How does an antibody settle onto a surface that is both highly charged and partly greasy? Our target, an HNH domain-containing protein from Gammaproteobacteria, offers helices rich in arginine and histidine beside strands bearing aromatic side chains. Every structure and outcome here comes from a computer model, with nothing measured at the bench.

Here is the target: MARPTTDQCQLCQRRVALTFHHLIPRKMHRRTYFRKHFDRAQLNEGIWVCRRCHRGIHKLYDEMTLAKQFASLTALQNDPAMKKHIAWVARQKGD

And here is the starting antibody Fv: VH: EVQLVQSGAEVKKPGASVKVSCKASGYTFTSFWIHWVRQAPGQGLEWIGGINPKPGPPYYRRKFQGRVTMTADTSTSTVYMELSSLRSEDTAVYYCARPGDYGDPFTHLFAYWGQGTLVTVSS VL: DVQVTQSPSSLSASVGDRVTITCRSSQSLLDFEGFDDLSWYLHKPGKAPQLLIYDADYRASGVPDRFSGSGSGTDFTLTISSLQPEDFATYYCLQEYSLPFTFGQGTKVEIK

This is the structural model for those sequences.
């Protein structure tokens, strides 16, 4: 199952150090709504992204907005503000 | 009640491969990553890689890239780690580990561990 | 890669002693949700490692309250307030901020 793409940021595709982004952020896991409506598999879902992409996610949106509107890789990829940030990150060297 | 039960000790010659199994029980197998950590004699702990059994690519430490393969079988709730082109320095106890759930599902903590599998590589 | 370095590499102590072990990271482990991604483990020969502390200062379930973690960013400390016979072991910190996950080199706590 090993593939070369396992070392690439899932947003910008750069091969740099990766950090884990919970699609439903950890801060939200204790909220009654998320505890009632999501199982552990759904709460554990996340993506591996470089530091610059990860910073952009949290600069653009607070944790509740991320959990309600951007809880999938596709939602982040299709967001115009994230697309602009990802394009900028893709041209950077290093993390 | 979370349990990770590993396959038994292995003795291998240099150049061979070893496949260690880790059978999970007491929780929903696809909800948590499984990681592999080893300790060679007289050495510290070393992370090898991890796999999410909810299908996705495994992640390997660079020094093992190309020699390690991690797979998961959801029908038996078992993760496998195969290490090829064995060398004497691969002699170690190999552990599988699962993240904890101390009130929150954190995918990166190693809270539950298998019992360990000794792999001895000798001429 | 993020490196974590423990101090000391080993120490000798008596039952009842207060023990302090430090872990220093080559970069901040404070993640984007405000958690420090640093954990502490205890490891005895012939046994699996045991999680003691996660997120720098949260005690894992079942871990005695004599174990505590502190610190943030790059500097972290594990403290054992009153060493017990079962605490003679090797202790490791682990950074979980970024891949590859890396352990400190370990601190062996031996009986004096």
């Amino acid at each position: 199952m090993a593939r070369p793409t396992t070392d690439q940021c899932q947003l910008c595709q750069r091969r740099v150090a990766l950090t884990f982004h919970h699609l439903i952020p950890r801060k939200m896991h204790r909220r009654t709504y998320f505890r009632k409506h999501f199982d552990r598999a759904q709460l554990n879902e996340g993506i591996w992204v470089c530091r610059r992409c990860h910073r952009g996610i949290h600069k653009l949106y607070d944790e509740m907005t991320l959990a309600k509107q951007f809880a999938s890789l596709t939602a982040l990829q299709n967001d115009p503000a994230m697309k602009k940030h990802i394009a900028w990150v893709a041209r950077q060297k290093g993390d | 009640e979370v349990q990770l039960v590993q396959s038994g000790a292995e003795v291998k010659k240099p150049g061979a491969s070893v496949k260690v199994s880790c059978k999970a029980s007491g929780y929903t197998f696809t909800s948590f990553w499984i990681h592999w950590v080893r300790q060679a004699p007289g050495q510290g702990l070393e992370w090898i890689g991890g796999i999410n059994p909810k299908p996705g690519p495994p992640y390997y430490r660079r020094k093992f890239q190309g020699r390690v393969t991690m797979t998961a079988d959801t029908s038996t709730s078992t993760v496998y780690m195969e290490l090829s082109s064995l060398r004497s320095e691969d002699t170690a106890v190999y552990y599988c580990a699962r993240p904890g759930d101390y009130g929150d599902p954190f995918t990166h903590l190693f809270a539950y561990w298998g019992q360990g599998t000794l792999v001895t590589v000798s001429s | 890669d993020v490196q974590v370095t423990q101090s000391p590499s080993s120490l000798s102590a008596s039952v009842g002693d207060r023990v302090t072990i430090t872990c220093r990271s080559s970069q901040s482990l404070l993640d984007f949700e405000g958690f420090d991604d640093l954990s502490w483990y205890l490891h005895k020969p012939g046994k699996a490692p045991q999680l003691l502390i996660y997120d720098a200062d949260y005690r894992a379930s079942g871990v005695p309250d004599r174990f505590s973690g502190s610190g943030s960013g790059t500097d972290f400390t594990l403290t054992i307030s009153s060493l017990q016979p079962e605490d003679f072991a090797t202790y490791y910190c682990l950074q979980e901020y970024s891949l590859p996950f890396t352990f400190g080199q370990g601190t062996k706590v031996e009986i004096k």

Numbering runs sequentially along each chain. Antibody residues are marked heavy or light; the others belong to the target. Each candidate is built on, and compared with, the best design so far, which I call the template.

We begin with light Phe35Met/Tyr97Leu. The phenylalanine lies against Arg26 and Lys27, while the tyrosine touches Thr19 and hydrogen-bonds to Arg51. Predicted affinity decreases sharply, and the model finds no reliable pose. Losing either ring, or the hydrogen bond, could be responsible.

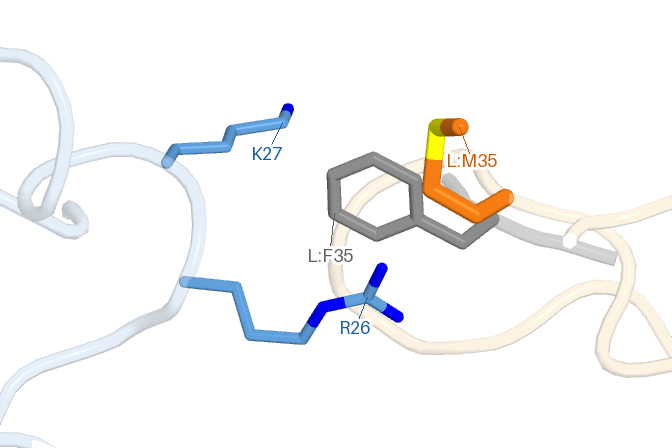
Light Phe35Met beside Arg26 and Lys27, with the old side chain gray, the new one orange and target residues blue. Dashes in these pictures mark polar contacts in a single prediction; a bond that most other predictions lack is treated as absent in the text.

Next comes light Phe32Met, replacing a ring that rests on Arg51, His54, Arg55 and His58. This is predicted to be very damaging. The antibody's placement becomes uncertain, suggesting that flexible methionine cannot stand in for a flat ring against this helix.

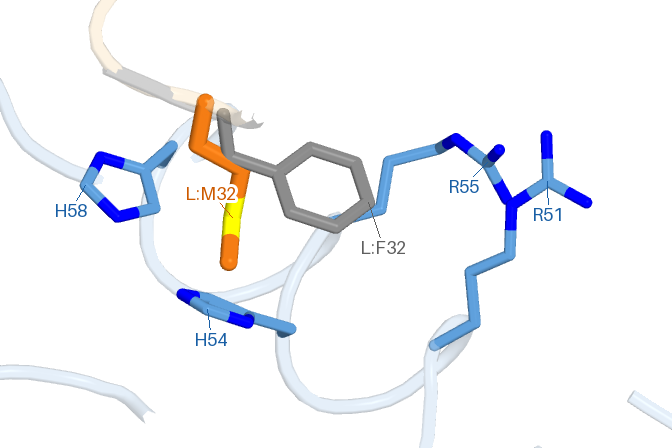
Light Phe32Met with Arg51, His54, Arg55 and His58.

Light Leu99Lys alters a residue that touches Trp48 and forms a backbone-to-backbone hydrogen bond with Leu18. Computed binding goes down steeply, with no dependable complex. Lysine has the same backbone, so the likelier trouble is burying a charge beside tryptophan.

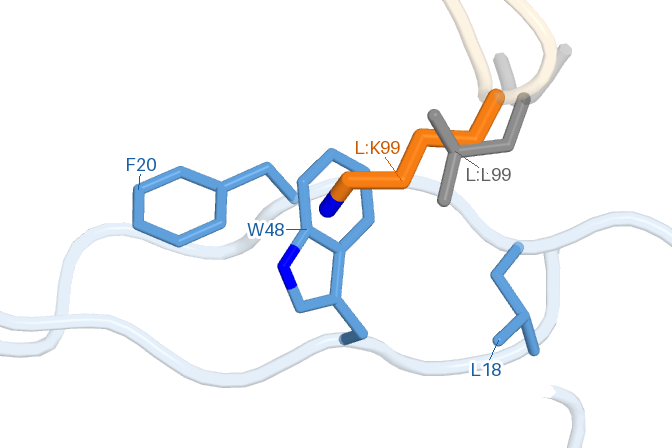
Light Leu99Lys near Leu18, Phe20 and Trp48.

Now consider light Glu33Ile/Tyr97His. The glutamate contacts Pro25 and hydrogen-bonds to the backbone of Arg26 and Lys27; the tyrosine meets Thr19 and Arg51. The candidate is a far poorer predicted binder, without a trustworthy pose. Isoleucine's side chain cannot accept hydrogen bonds, though the histidine may share the blame.

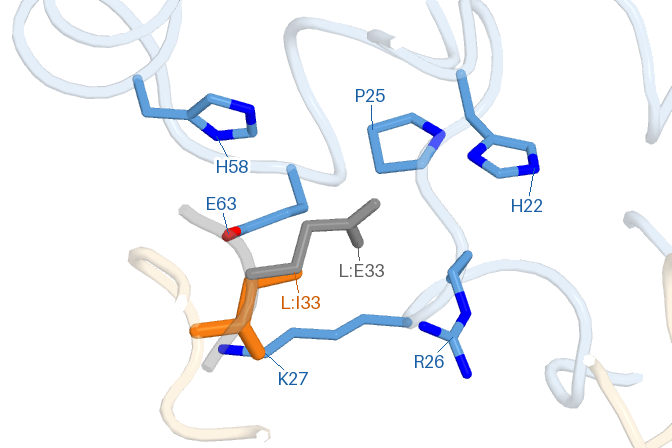
Light Glu33Ile near Pro25, Arg26 and Lys27.

In heavy Phe32Ile/Tyr59Gly, the phenylalanine only grazes Arg40 and Asn44, whereas the tyrosine leans on Thr6 and Trp48. The pair is computed to be strongly unfavorable. No convincing pose remains; I suspect the space left by tyrosine, but cannot separate the mutations.

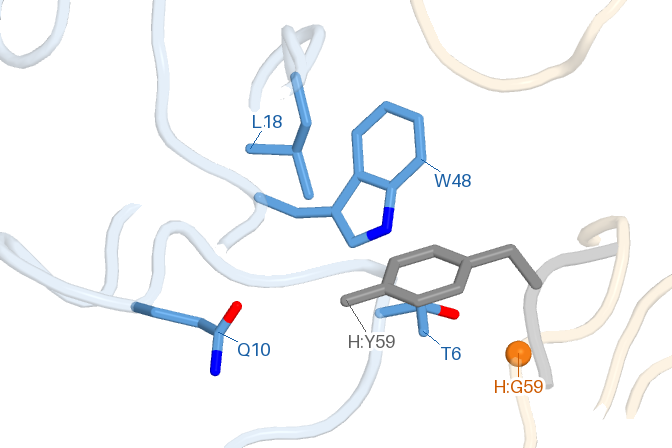
Heavy Tyr59Gly near Thr6 and Trp48.

Heavy Phe106Leu replaces a ring that lies against Arg26. It is predicted to be tolerated, with no real gain, so the template stays. Leucine merely brushes Asn44, which suggests that this ring's contact is dispensable.

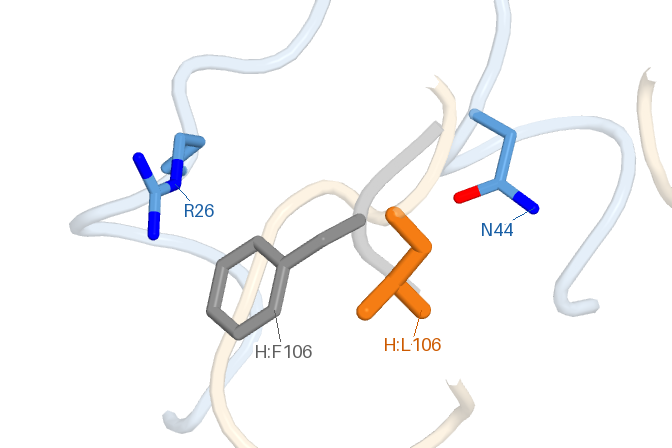
Heavy Phe106Leu with Arg26 and Asn44.

What about heavy Lys54Asp, where lysine forms a salt bridge with Glu45? Predicted affinity decreases greatly. The model cannot settle on a complex, plausibly because an attractive pair becomes two repelling acids.

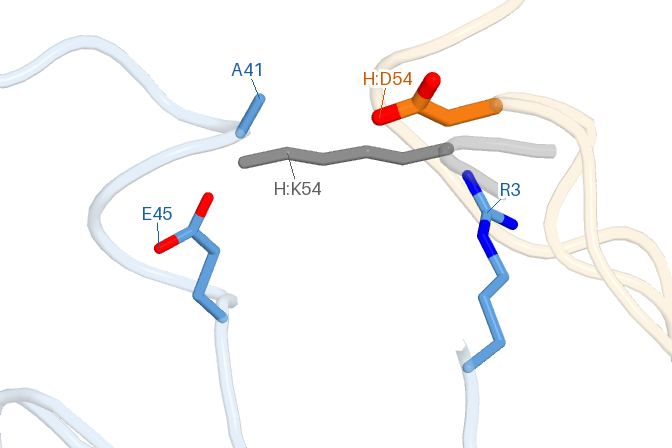
Heavy Lys54Asp with Arg3, Ala41 and Glu45.

Light Ala56Gly removes a methyl group from a residue with no consistent target contact. Computed binding is essentially unchanged, and we keep the template. Glycine makes no consistent contact either.

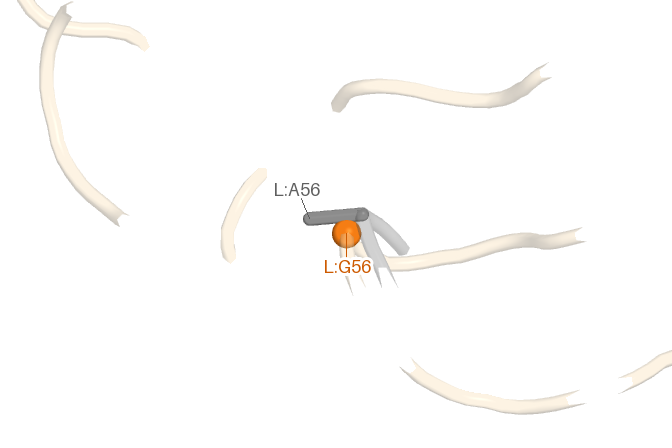
Light Ala56Gly, with no target residue close enough to draw.

Heavy Pro105Thr changes a CDR-H3 proline that skims His22 and His29. This is predicted to be advantageous and becomes the template. Threonine rests against Arg26, while heavy Phe106 gains contact with His22 and light Glu33 with His58. Releasing proline's backbone constraint may let the loop seat better.

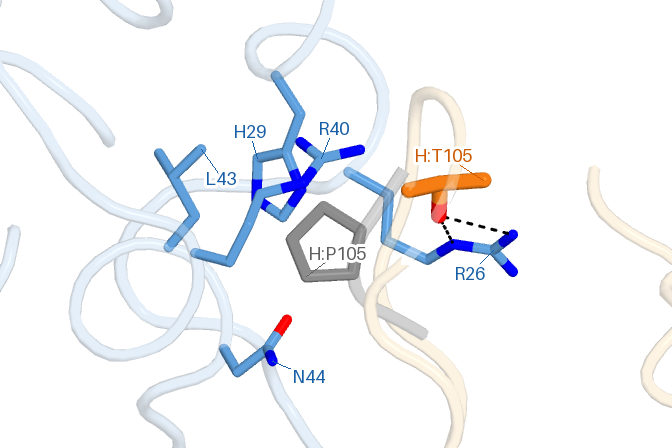
Heavy Pro105Thr near Arg26, His29 and Arg40.

The next candidate combines heavy Thr107Glu, at a residue just within reach of Arg26, with light Phe35Asp, at the ring against Arg26 and Lys27. Computed binding goes far down, and no reliable pose emerges. Acids near basic residues sound attractive, but charge may not repay the costs of shedding water and losing aromatic packing.

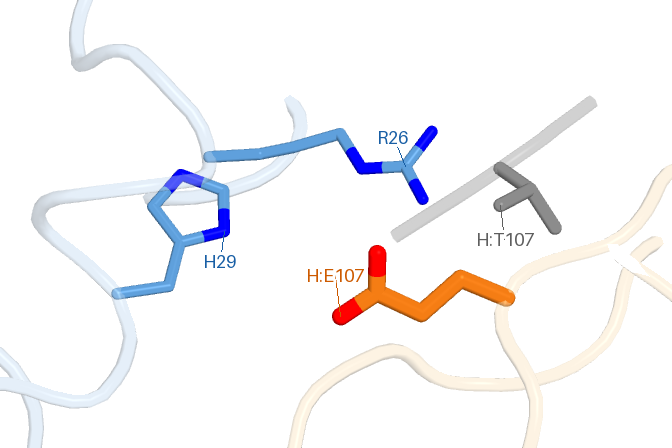
Heavy Thr107Glu with Arg26 and His29.

Heavy Asp101Glu/Asp104Gly changes two aspartates: the first touches Arg40 and hydrogen-bonds to it through its own backbone, and the second salt-bridges Arg30. Predicted affinity increases, and both mutations enter the template. Glutamate forms a salt bridge with Arg40, while glycine scarcely reaches Arg30. Heavy Phe106 loses its packing against His22, as does light Tyr97 against Arg51. Glutamate's longer reach, glycine's flexibility, or both may outweigh these losses.

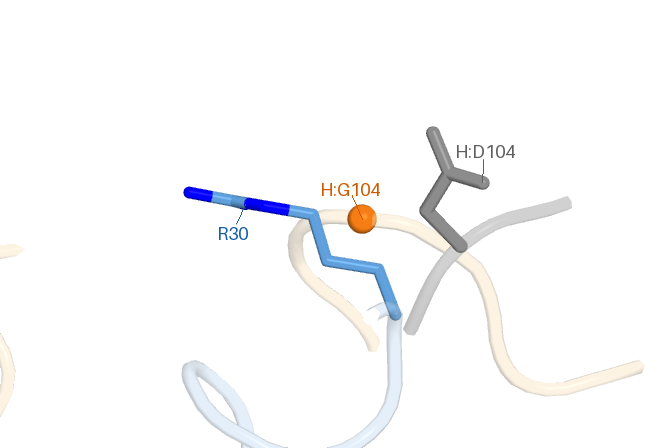
Heavy Asp104Gly beside Arg30.

Take heavy Pro57Leu with light Ser98Ala. The proline lightly touches Arg3 and Thr6, and the serine grazes Leu18 and Thr19. Together they are computed to be unfavorable. Leucine now presses against Pro4 and Thr6, and alanine keeps serine's faint contacts, so the contacts do not explain the decline.

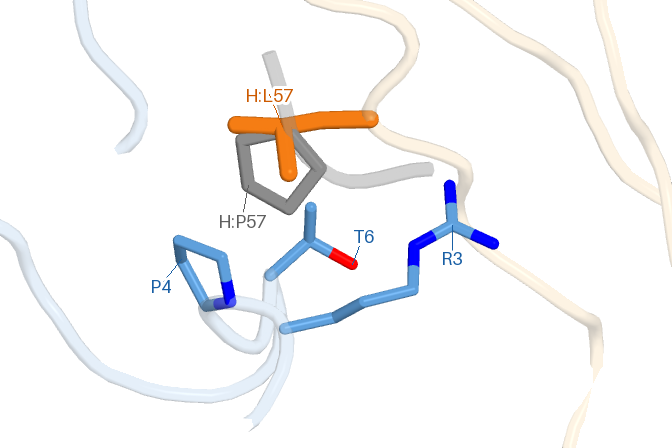
Heavy Pro57Leu with Arg3, Pro4 and Thr6.

In heavy Ser31Ala/His108Gln, the serine contacts Arg40 and Ala41, with its backbone hydrogen-bonded to Asn44; the histidine sits against Phe20 and Trp48. We get a poorer predicted binder. Alanine retains Ala41 and Asn44, but glutamine makes no lasting contact. Heavy Glu101 trades its Arg40 salt bridge and packing for a backbone hydrogen bond, and heavy Thr105 gains hydrogen bonds to His22. These apparently fail to offset the lost packing and charge pairing.

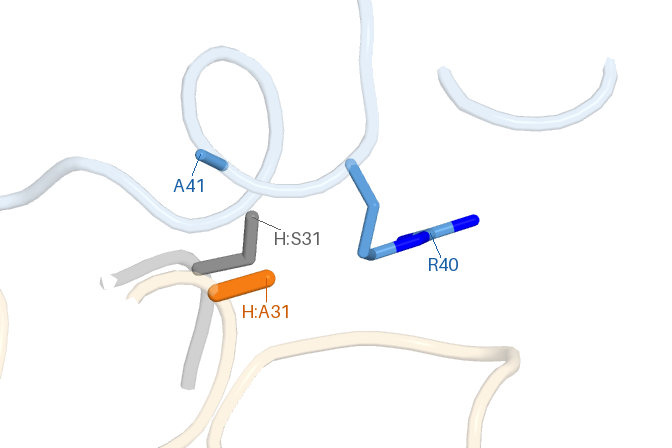
Heavy Ser31Ala beside Arg40 and Ala41.

Heavy Pro55Asn/Tyr102Phe involves a proline that brushes Arg3 and a tyrosine without a regular target partner. Computed binding goes up, giving us a new template. Neither new residue steadily touches the target, so contacts offer no explanation; an effect on loop shape is possible.

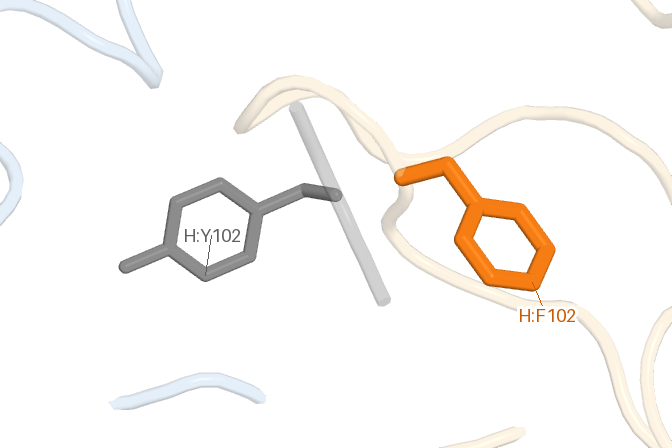
Heavy Tyr102Phe, with no target residue within drawing range.

With heavy Trp33Val/Thr107Trp, we replace a tryptophan that touches Trp48 and a threonine that now has no stable contact. The combination is predicted to be severely damaging. The new tryptophan reaches Phe20, but valine loses Trp48. Heavy Ser31 and heavy Phe32 also lose their packing on Arg40, and the former its hydrogen bond to Asn44. Either size change might unseat CDR-H1.

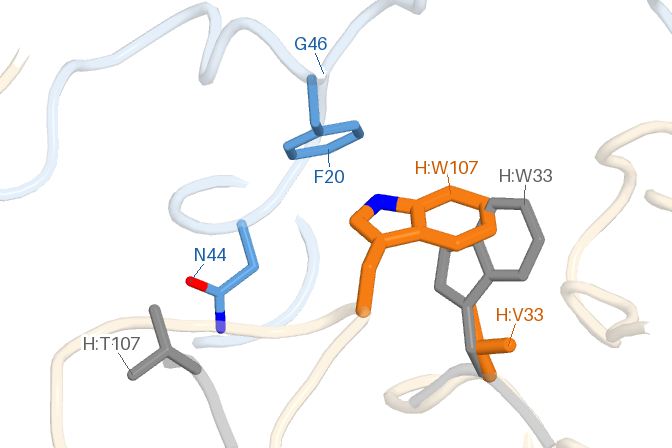
Heavy Trp33Val/Thr107Trp with Phe20, Asn44 and Gly46.

Heavy Trp33Val appears again with light Phe32Asp, replacing the rings that meet Trp48 and the helix from Arg51 to His58, respectively. Predicted affinity decreases markedly, leaving no credible pose. Lost aromatic packing at either patch, or both, is the likely cause.

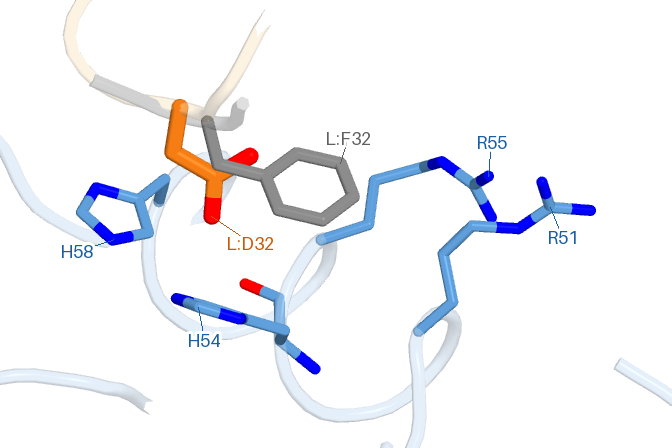
Light Phe32Asp with Arg51, His54, Arg55 and His58.

Light Phe32Tyr/Phe35Gln changes the ring on that same helix and the ring against Arg26 and Lys27. It is computed to be highly unfavorable. Tyrosine keeps His54, Arg55 and His58 and hydrogen-bonds to the Arg51 backbone, while light Leu99 gains packing on Leu18. Glutamine, however, holds only Arg26, and light Glu33 loses its own backbone's hydrogen bond to Lys27. Loosening around Lys27 could explain this, though tyrosine's hydroxyl may also carry a cost.

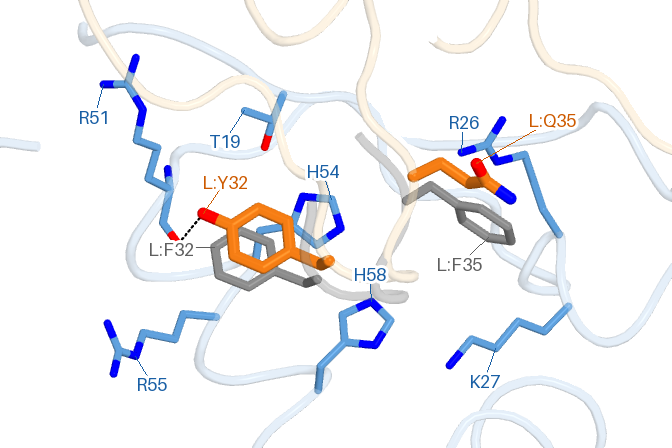
Light Phe32Tyr/Phe35Gln with Arg26, Lys27, Arg51, His54, Arg55 and His58.

Heavy Pro57Leu now comes alone, at a proline with no persistent contact in this template. Computed binding goes down. Leucine finds no steady partner either, so contacts leave this unexplained. Both candidates carrying it decline, perhaps because this proline shapes CDR-H2.

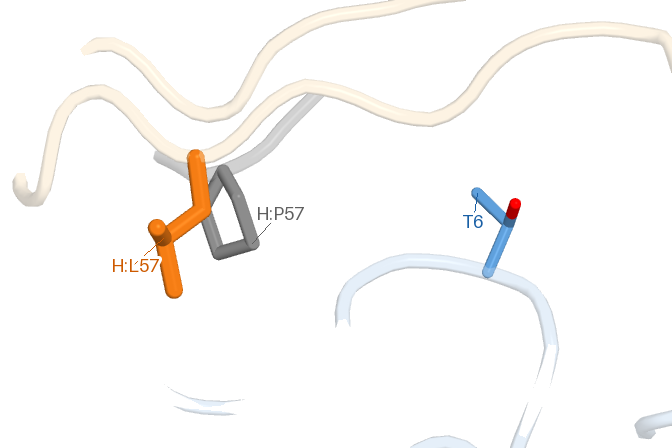
Heavy Pro57Leu near Thr6.

The best design therefore carries heavy Pro55Asn/Asp101Glu/Tyr102Phe/Asp104Gly/Pro105Thr and an unchanged light chain. It is a far better predicted binder than the start, with a confidently modelled interface.

Here is its sequence: VH: EVQLVQSGAEVKKPGASVKVSCKASGYTFTSFWIHWVRQAPGQGLEWIGGINPKNGPPYYRRKFQGRVTMTADTSTSTVYMELSSLRSEDTAVYYCARPGEFGGTFTHLFAYWGQGTLVTVSS VL: DVQVTQSPSSLSASVGDRVTITCRSSQSLLDFEGFDDLSWYLHKPGKAPQLLIYDADYRASGVPDRFSGSGSGTDFTLTISSLQPEDFATYYCLQEYSLPFTFGQGTKVEIK

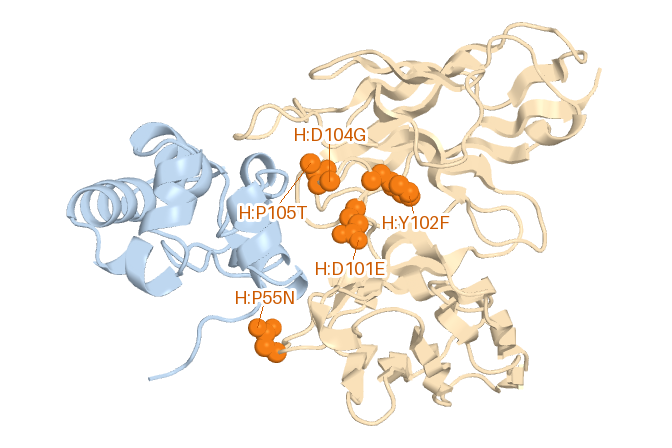
The final complex, with the target pale blue, the binder pale orange and side chains that differ from the start as orange spheres.

So what does this target want? The predictions favor aromatic rings against its basic helices: light Phe32 on Arg51, His54, Arg55 and His58, and probably light Phe35 on Arg26 and Lys27. Around Trp48 they favor hydrophobic cover from light Leu99, light Phe101, heavy Trp33 and heavy Tyr59, although only the leucine is tested alone.

They also favor precisely placed polar groups: heavy Lys54 opposite Glu45, heavy Glu101 opposite Arg40, and light Glu33 at the backbone of Arg26 and Lys27. Untested salt bridges join light Asp55 to Arg26 and heavy Arg62 to Asp7. The predicted gains come from the heavy loops, through Thr105 alone, Glu101 with Gly104, and Asn55 with Phe102.

Finally, the predictions argue against trading the principal contact rings for aliphatic or acidic side chains, placing lysine beside Trp48, reversing the charge facing Glu45, or replacing heavy Pro57 with leucine.